Scientist: An arginine in a target loop meets acidic residues from both chains of our starting antibody Fv. The target is a bacterial protein containing a trigger factor ribosome-binding domain.

Target sequence: MIDISFEINGRRVDPHRMQDALEGAVLQSVKEKITSKIRNIRDQKTGLPPKIRVKGTSIRNLSFDIEGSEEVIKLVKEKLK

Starting Fv: VH: QVQLVQSGAEVKKPGSSVKVSCKASGGFRFNDAVSWVRQAPGQGLEWMGWILVNFGVTNYAQKFQGRVIITADESSNTAYMELNSLKSEDTAVYYCAKDDHPFFTPPDSDDIPDYIIWGQGTMVTVSS VL: DIVLTQTPLSLPVSLGDQASISCRSSQSLLPSKGNTELHWYLQKPGQSPKLLIYKVSNRASGVPDRFSGSGSGTDFTLKISRVEAEDLGVYFCSQIDPRGTETFGAGTKLELK

In silico complex, binder last:
Amino acid sequence: MIDISFEINGRRVDPHRMQDALEGAVLQSVKEKITSKIRNIRDQKTGLPPKIRVKGTSIRNLSFDIEGSEEVIKLVKEKLK
Amino acid sequence: QVQLVQSGAEVKKPGSSVKVSCKASGGFRFNDAVSWVRQAPGQGLEWMGWILVNFGVTNYAQKFQGRVIITADESSNTAYMELNSLKSEDTAVYYCAKDDHPFFTPPDSDDIPDYIIWGQGTMVTVSS
Amino acid sequence: DIVLTQTPLSLPVSLGDQASISCRSSQSLLPSKGNTELHWYLQKPGQSPKLLIYKVSNRASGVPDRFSGSGSGTDFTLKISRVEAEDLGVYFCSQIDPRGTETFGAGTKLELK
Repeated sequence: MIDISFEINGRRVDPHRMQDALEGAVLQSVKEKITSKIRNIRDQKTGLPPKIRVKGTSIRNLSFDIEGSEEVIKLVKEKLK
Repeated sequence: QVQLVQSGAEVKKPGSSVKVSCKASGGFRFNDAVSWVRQAPGQGLEWMGWILVNFGVTNYAQKFQGRVIITADESSNTAYMELNSLKSEDTAVYYCAKDDHPFFTPPDSDDIPDYIIWGQGTMVTVSS
Repeated sequence: DIVLTQTPLSLPVSLGDQASISCRSSQSLLPSKGNTELHWYLQKPGQSPKLLIYKVSNRASGVPDRFSGSGSGTDFTLKISRVEAEDLGVYFCSQIDPRGTETFGAGTKLELK
């Protein structure tokens, strides 16, 4: 199971419970697209999936951190180029 | 250098629709956004909306909500703007613009200065 | 709705003059991690707009250093230290809010006296 979390202005948010419909649509689409592209990536030694944290102050400046081995991070970056 | 190439000029009757294309010569990156902006003759610039190309999410200016449809085809590296129920007031040059400032930045991205690149424009004339 | 008011609407100059164009927003343009999305464009006759200055003060690639941008909050300024013939045209400011909605000023025509 891919672990993707979202933070706006330093606060965790749930893409399915956003008050702003556009923000909700953007974050849900980002979650779906990232999940689709990396669903099969696992660490070869532990079998664990990557953890992704999507963060920003608004939908205009989102970035993400990838937690995992160097191998997993490299694979995720290649998929999301 | 990335270029945006738009479809050719069109002459339309009131009540019809127009669909303008915008092809990115170098393709779209994962997080690219395309905006559509128009300029009536002798007038200023008017933002119509944007699309996150690979995500399909759109946002439209209130003035055009219900008449504009912005789409993208990832396989052809082309974005489209369709404007329905055309009126003479819709006579304008229609521009696409690509924002190199991503809505979504991968963690290994270099700090790249934002660039906004505009297509050459498409004249749409609406006359009876 | 954020309204951008440019002044002046017409700016007659002689070549070599210093020029200054103002853009005032109806609401404070709050920075987003240093990213106040206030941009300046030059549009020459028959051409698409070309980006000059992005995020208040950053010159776009290929833009000469005689162009500078400044400001914060509601008041922003584009300056040209020595106007050249290639600088003539219409200057627009624009802003993009946190939802990605863009608005433009009405433009300032820089023209010869």

Colleague: That is R60. All structures and binding effects here are predictions and may be mistaken. H: and L: mark the heavy and light chains, each numbered sequentially; target residues have no prefix.

Scientist: What does H:P106R do in CDR-H3?

Colleague: Predicted affinity is essentially unchanged. Proline grazes L80, and arginine only brushes I66 and K77. The pose shifts, trading contacts elsewhere, and the start remains the parent sequence.

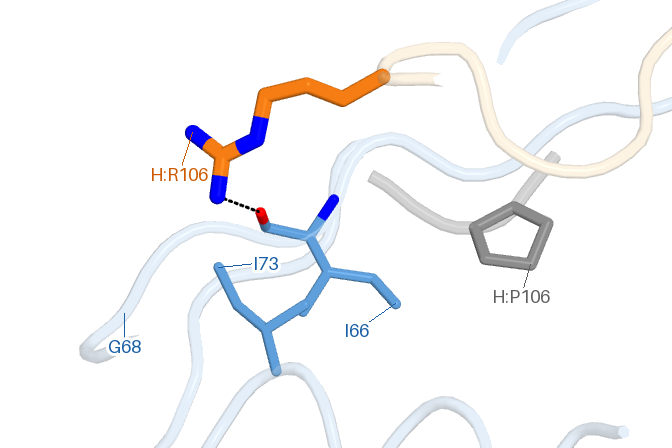
H:P106R near I66, G68 and I73, with the old side chain overlaid in gray, the new in orange and the target in blue. In every panel, a dashed line is a polar contact in that particular model; the text counts only contacts that most of the models share.

Scientist: And H:D99G/H:P106I, in that loop?

Colleague: Predicted affinity is far lower. Isoleucine rests against F64 and L80, but glycine gives up the salt bridge to R60, which plausibly outweighs the added packing.

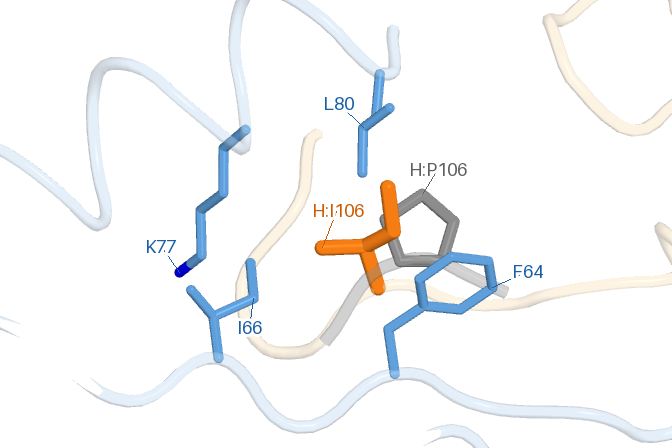
H:P106I with F64, I66, K77 and L80.

Scientist: What about H:N31V/H:W50I, in CDR-H1 and CDR-H2?

Colleague: The modelled interface improves, making this the parent sequence. Asparagine had no stable partner, whereas valine meets V30, L62 and F64, a hydrophobic patch suited to it. Position H:50 exchanges L22 for R60. The pose also shifts, adding a hydrogen bond from H:S35 to R60 and breaking the H:E74–K33 and L:E37–R60 salt bridges. Neither swap can be credited alone.

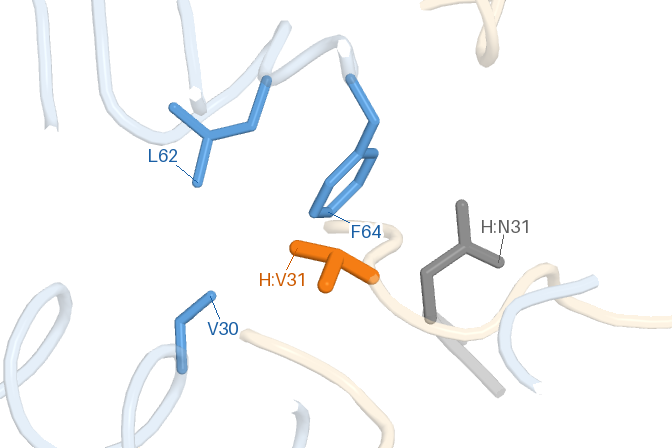
H:N31V with V30, L62 and F64.

Scientist: How does H:V57I fare in CDR-H2?

Colleague: Predicted affinity is higher, and the swap is kept. Both side chains lie against V26 on the target helix. The larger isoleucine may fill the space better, though the contacts don't establish that.

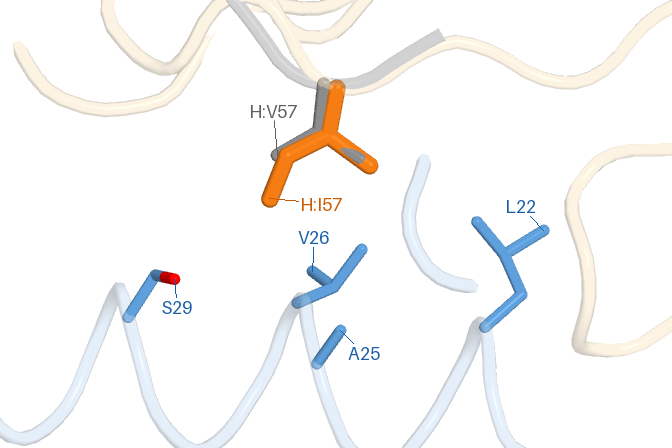
H:V57I with L22, A25, V26 and S29.

Scientist: Take H:F30Y/H:A33R/L:S32Y/L:K33S, across CDR-H1 and CDR-L1.

Colleague: The predicted effect is strongly negative, and no reliable binding pose emerges. In the parent sequence, H:F30 nestles among K33, I34, K37, F64 and L80, H:A33 touches R60, and the light-chain pair meets the N9–R11 loop. Arginine beside R60 could bring crowding and repulsion, but that is conjecture.

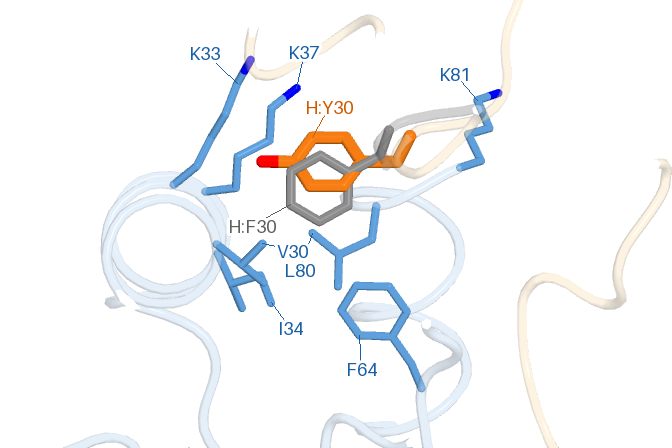
H:F30Y with K33, I34, K37, F64 and L80.

Scientist: What of H:V31I/H:I57V/H:T58N/H:I112V, spanning the heavy-chain CDRs?

Colleague: Predicted affinity is lower. The swaps at H:31, H:57 and H:58 keep their partners, H:112 loses its faint touch on K55 and S63, and hydrogen bonds to S58, N61 and S63 disappear elsewhere. Undoing the favorable H:V57I probably contributes.

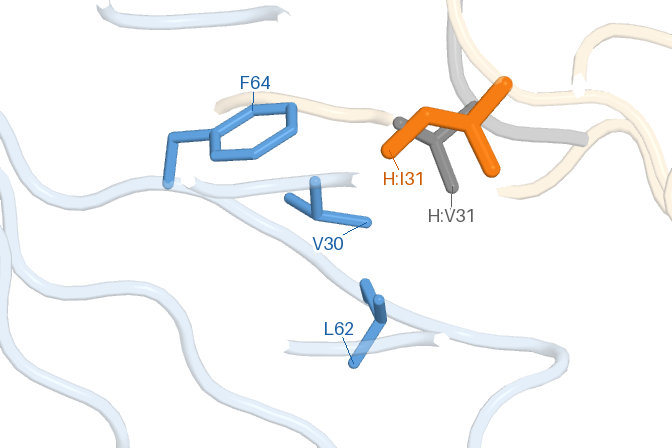
H:V31I with V30, L62 and F64.

Scientist: And H:H101Y/H:D114E in CDR-H3?

Colleague: The predicted effect is neutral, so neither is kept. Tyrosine retains the hydrogen bond to L62's backbone, loses that to N61's and adds packing, while glutamate bonds to N61 as aspartate did. Bonds lost elsewhere may cancel any gain.

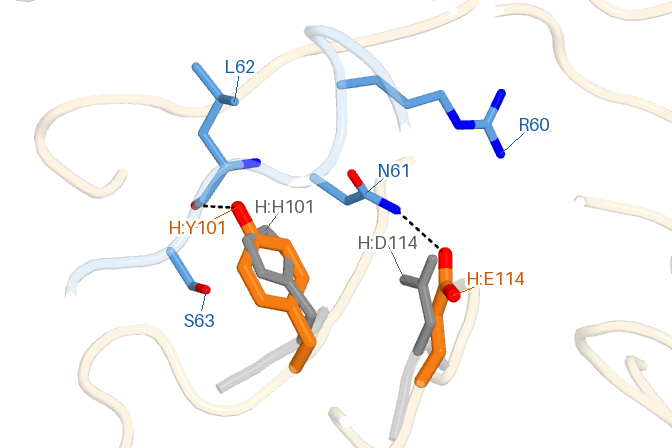
H:H101Y/H:D114E with R60, N61, L62 and S63.

Scientist: Another step pairs CDR-H2 with CDR-L3: H:L52A/L:D97E.

Colleague: The modelled interface deteriorates sharply, and the Fv cannot be placed with confidence. H:L52 covered V26 and I59, whereas L:D97 only skimmed S58. Shortening the leucine is the likelier cause, though it isn't isolated.

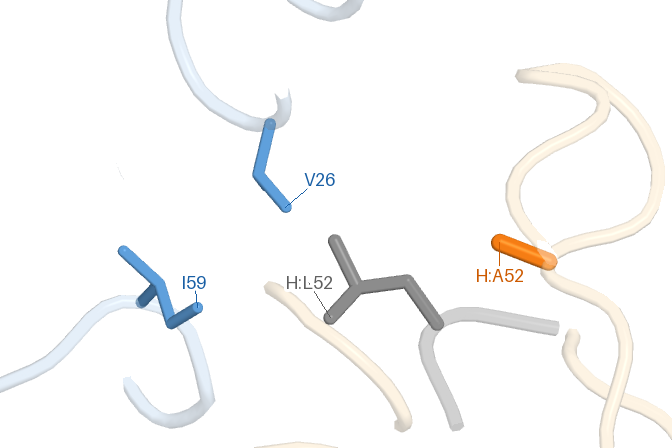
H:L52A with V26 and I59.

Scientist: What about L:D97N alone?

Colleague: Predicted affinity holds level, and the parent sequence stays. Either residue hardly reaches S58, suggesting this charge matters little.

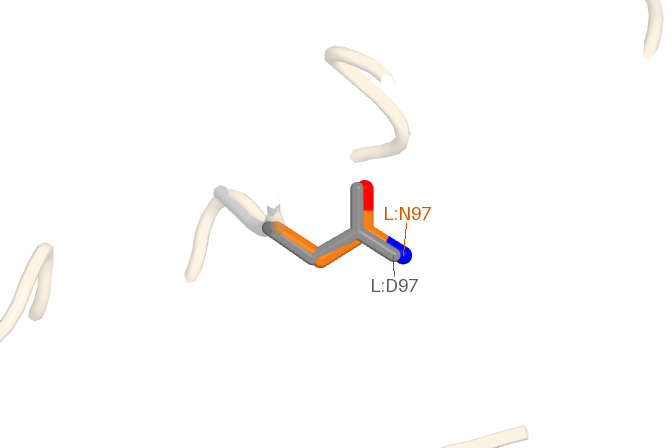
L:D97N, with no target residue close enough to draw.

Scientist: What comes of H:F30L/H:I50W/L:E37N/L:P98V?

Colleague: The predicted effect is positive, and all four swaps carry forward. H:L30 keeps K33, K37 and L80 but releases I34 and F64. The restored tryptophan spans L22, I59 and R60, where isoleucine reached just R60. In CDR-L1, L:N37 still touches T57 but lacks glutamate's hydrogen bonds. In CDR-L3, L:V98 preserves the backbone bond with I59 and adds packing against I8. Broader hydrophobic coverage may explain the gain, but individual contributions are unresolved.

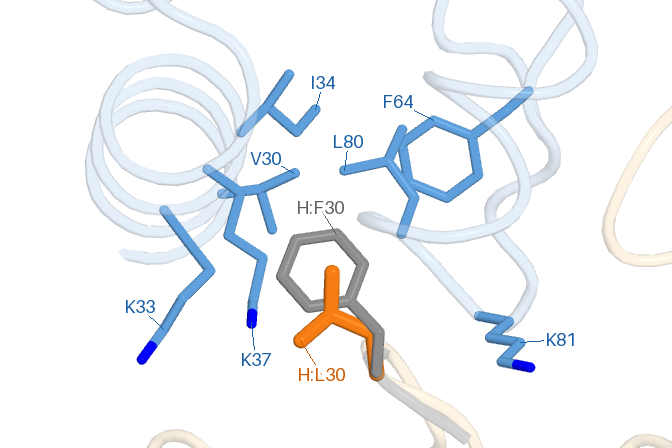
H:F30L with K33, I34, K37, F64 and L80.

Scientist: And H:N59D/L:N35F, in CDR-H2 and CDR-L1?

Colleague: The modelled interface is comparable, and neither swap is adopted. H:59 still lies against L22, and L:35 bonds to N9 through its own backbone, which a different side chain can leave intact.

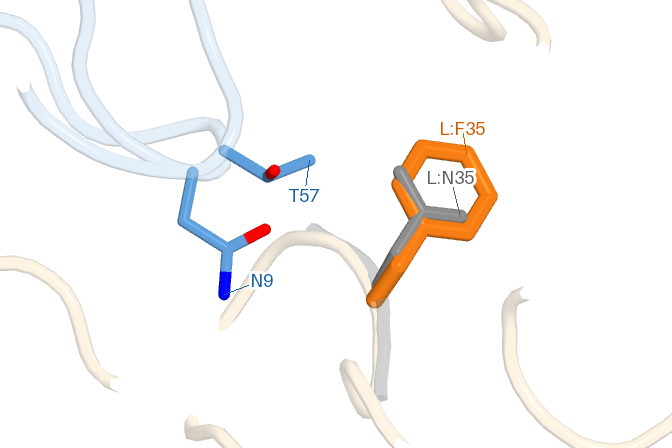
L:N35F with N9 and T57.

Scientist: How about H:L30S/H:V31E in CDR-H1?

Colleague: The modelled interface deteriorates. Serine bonds to L80's backbone and glutamate forms a salt bridge with K33, but leucine's packing goes, as do valine's contacts with V30 and L62. Polar groups are costly to strip of water, and the new bonds apparently don't compensate.

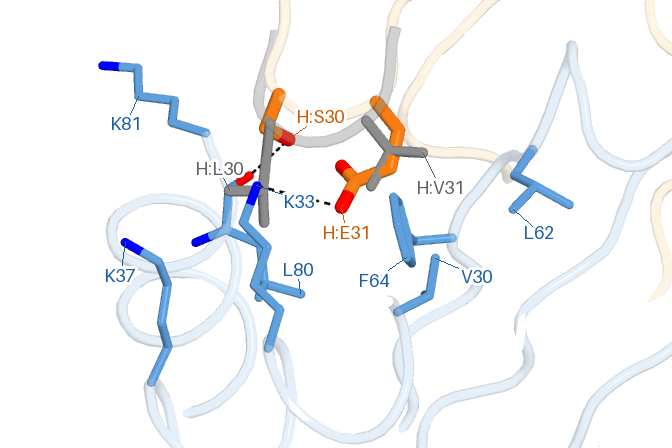
H:L30S/H:V31E with V30, K33, K37, L62, F64 and L80.

Scientist: What follows from H:D99E/H:F103L in CDR-H3?

Colleague: Predicted affinity is about the same, leaving the parent sequence in place. Glutamate maintains the R60 salt bridge. Leucine keeps phenylalanine's backbone bond and packing with F64, and also reaches K81. Conserving charge and hydrophobicity seems sufficient here.

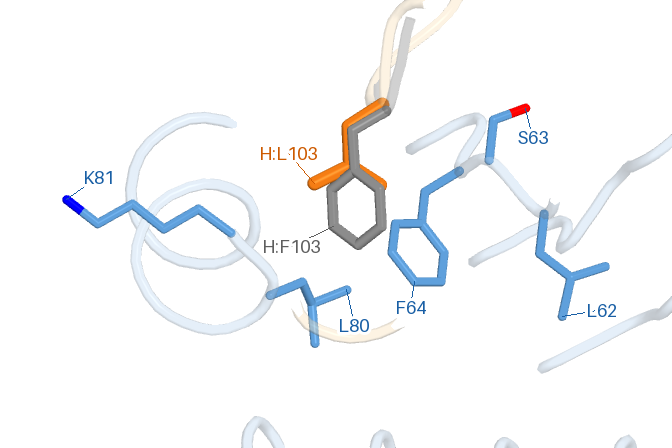
H:F103L with L62, S63, F64, L80 and K81.

Scientist: Consider H:L30I/H:F55K/H:F103N/H:I112L.

Colleague: This step has a negative predicted effect. In CDR-H2, H:F55 lay across S29, V30 and K33; lysine keeps only S29, while forming a salt bridge with E32. H:30 trades L80 for F64, H:N103 retains F64 and bonds to L80's backbone, and H:112 loses K55. Reduced helix coverage is one possible cause.

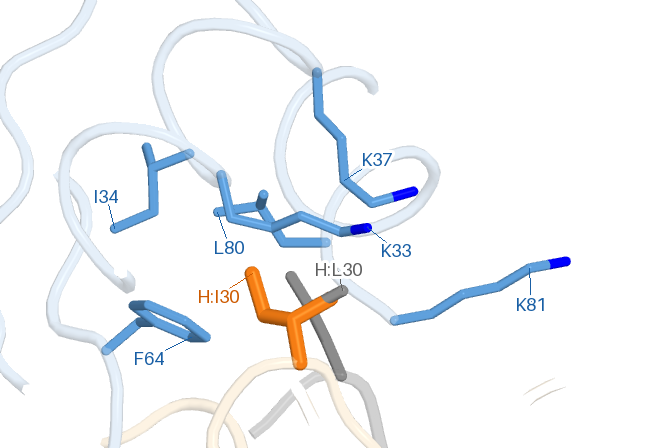
H:L30I with K33, K37, F64 and L80.

Scientist: What does L:N37L do in CDR-L1?

Colleague: Its predicted effect is negligible, and it isn't retained. Both residues rest against T57, so that contact appears not to need a polar group.

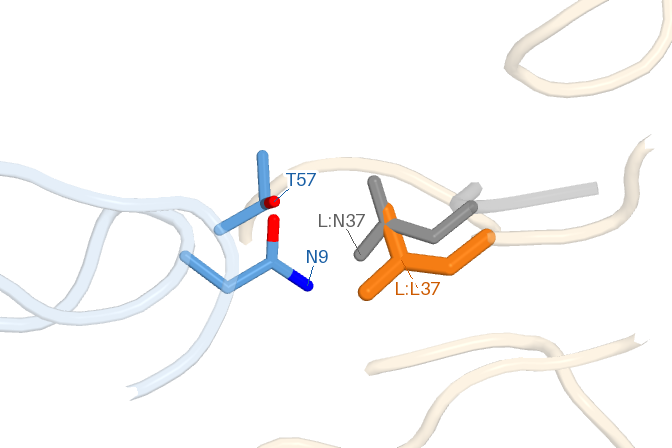
L:N37L with N9 and T57.

Scientist: And H:F55P/H:P102V/H:P107Q/H:I112L, in CDR-H2 and CDR-H3?

Colleague: Predicted affinity is much lower. H:55 loses V30 and K33, H:102 loses its backbone bond to S63, and H:107 and H:112 lose touch with D65 and K55, respectively. Adding and removing prolines may also reshape both loops, so no single swap takes the blame.

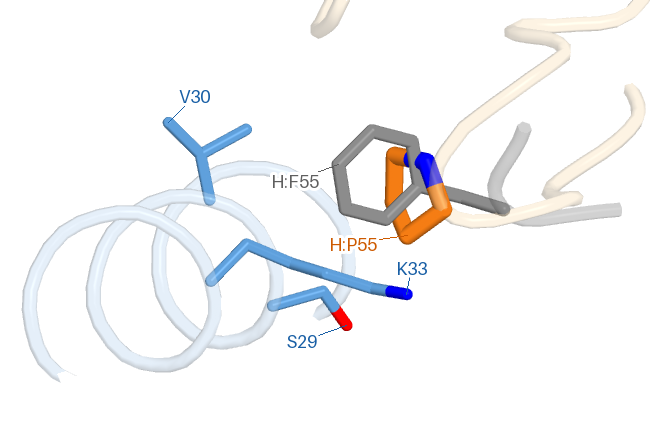
H:F55P with S29, V30 and K33.

Scientist: Which design is best overall?

Colleague: The one carrying H:F30L/H:N31V/H:V57I/L:E37N/L:P98V, with H:W50 restored. Its predicted affinity is far higher than the start's, and its pose is confidently modelled.

Its sequence: VH: QVQLVQSGAEVKKPGSSVKVSCKASGGFRLVDAVSWVRQAPGQGLEWMGWILVNFGITNYAQKFQGRVIITADESSNTAYMELNSLKSEDTAVYYCAKDDHPFFTPPDSDDIPDYIIWGQGTMVTVSS VL: DIVLTQTPLSLPVSLGDQASISCRSSQSLLPSKGNTNLHWYLQKPGQSPKLLIYKVSNRASGVPDRFSGSGSGTDFTLKISRVEAEDLGVYFCSQIDVRGTETFGAGTKLELK

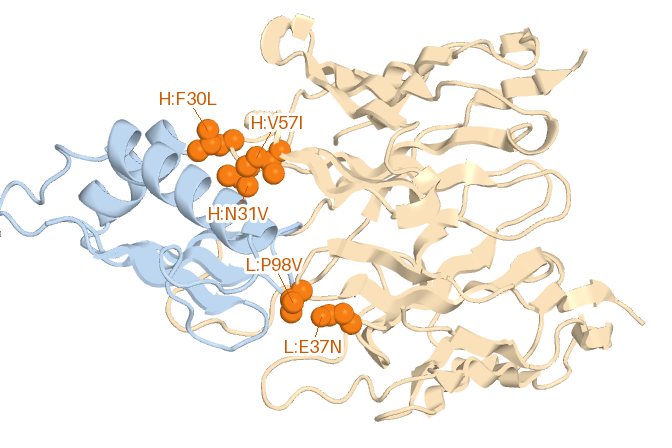
The final complex, with the target pale blue, the binder pale orange and side chains differing from the start as orange spheres.

Scientist: So what does this target want from a binder?

Colleague: The predictions favor hydrophobic coverage of the helix and neighboring residues: valine at H:31 against V30, L62 and F64, leucine at H:52 and isoleucine at H:57 against V26, with leucine at H:30 and aromatics at H:50 and H:55. Only the gain at H:57 is isolated.

They also favor an acid at H:99, either aspartate or glutamate, pairing with R60 alongside L:E102, while L:R99 pairs with D20. Backbone hydrogen bonds join H:F103 and H:T105 to F64, and L:V98 to I59. Positions L:35, L:37 and L:97 tolerate some variation.

Judging from combined swaps, the predictions disfavor removing the H:99 acid, crowding R60 with positive charge, shrinking H:L52, rearranging several loop prolines at once, or trading hydrophobic packing at H:30, H:31 and H:55 for polar contacts.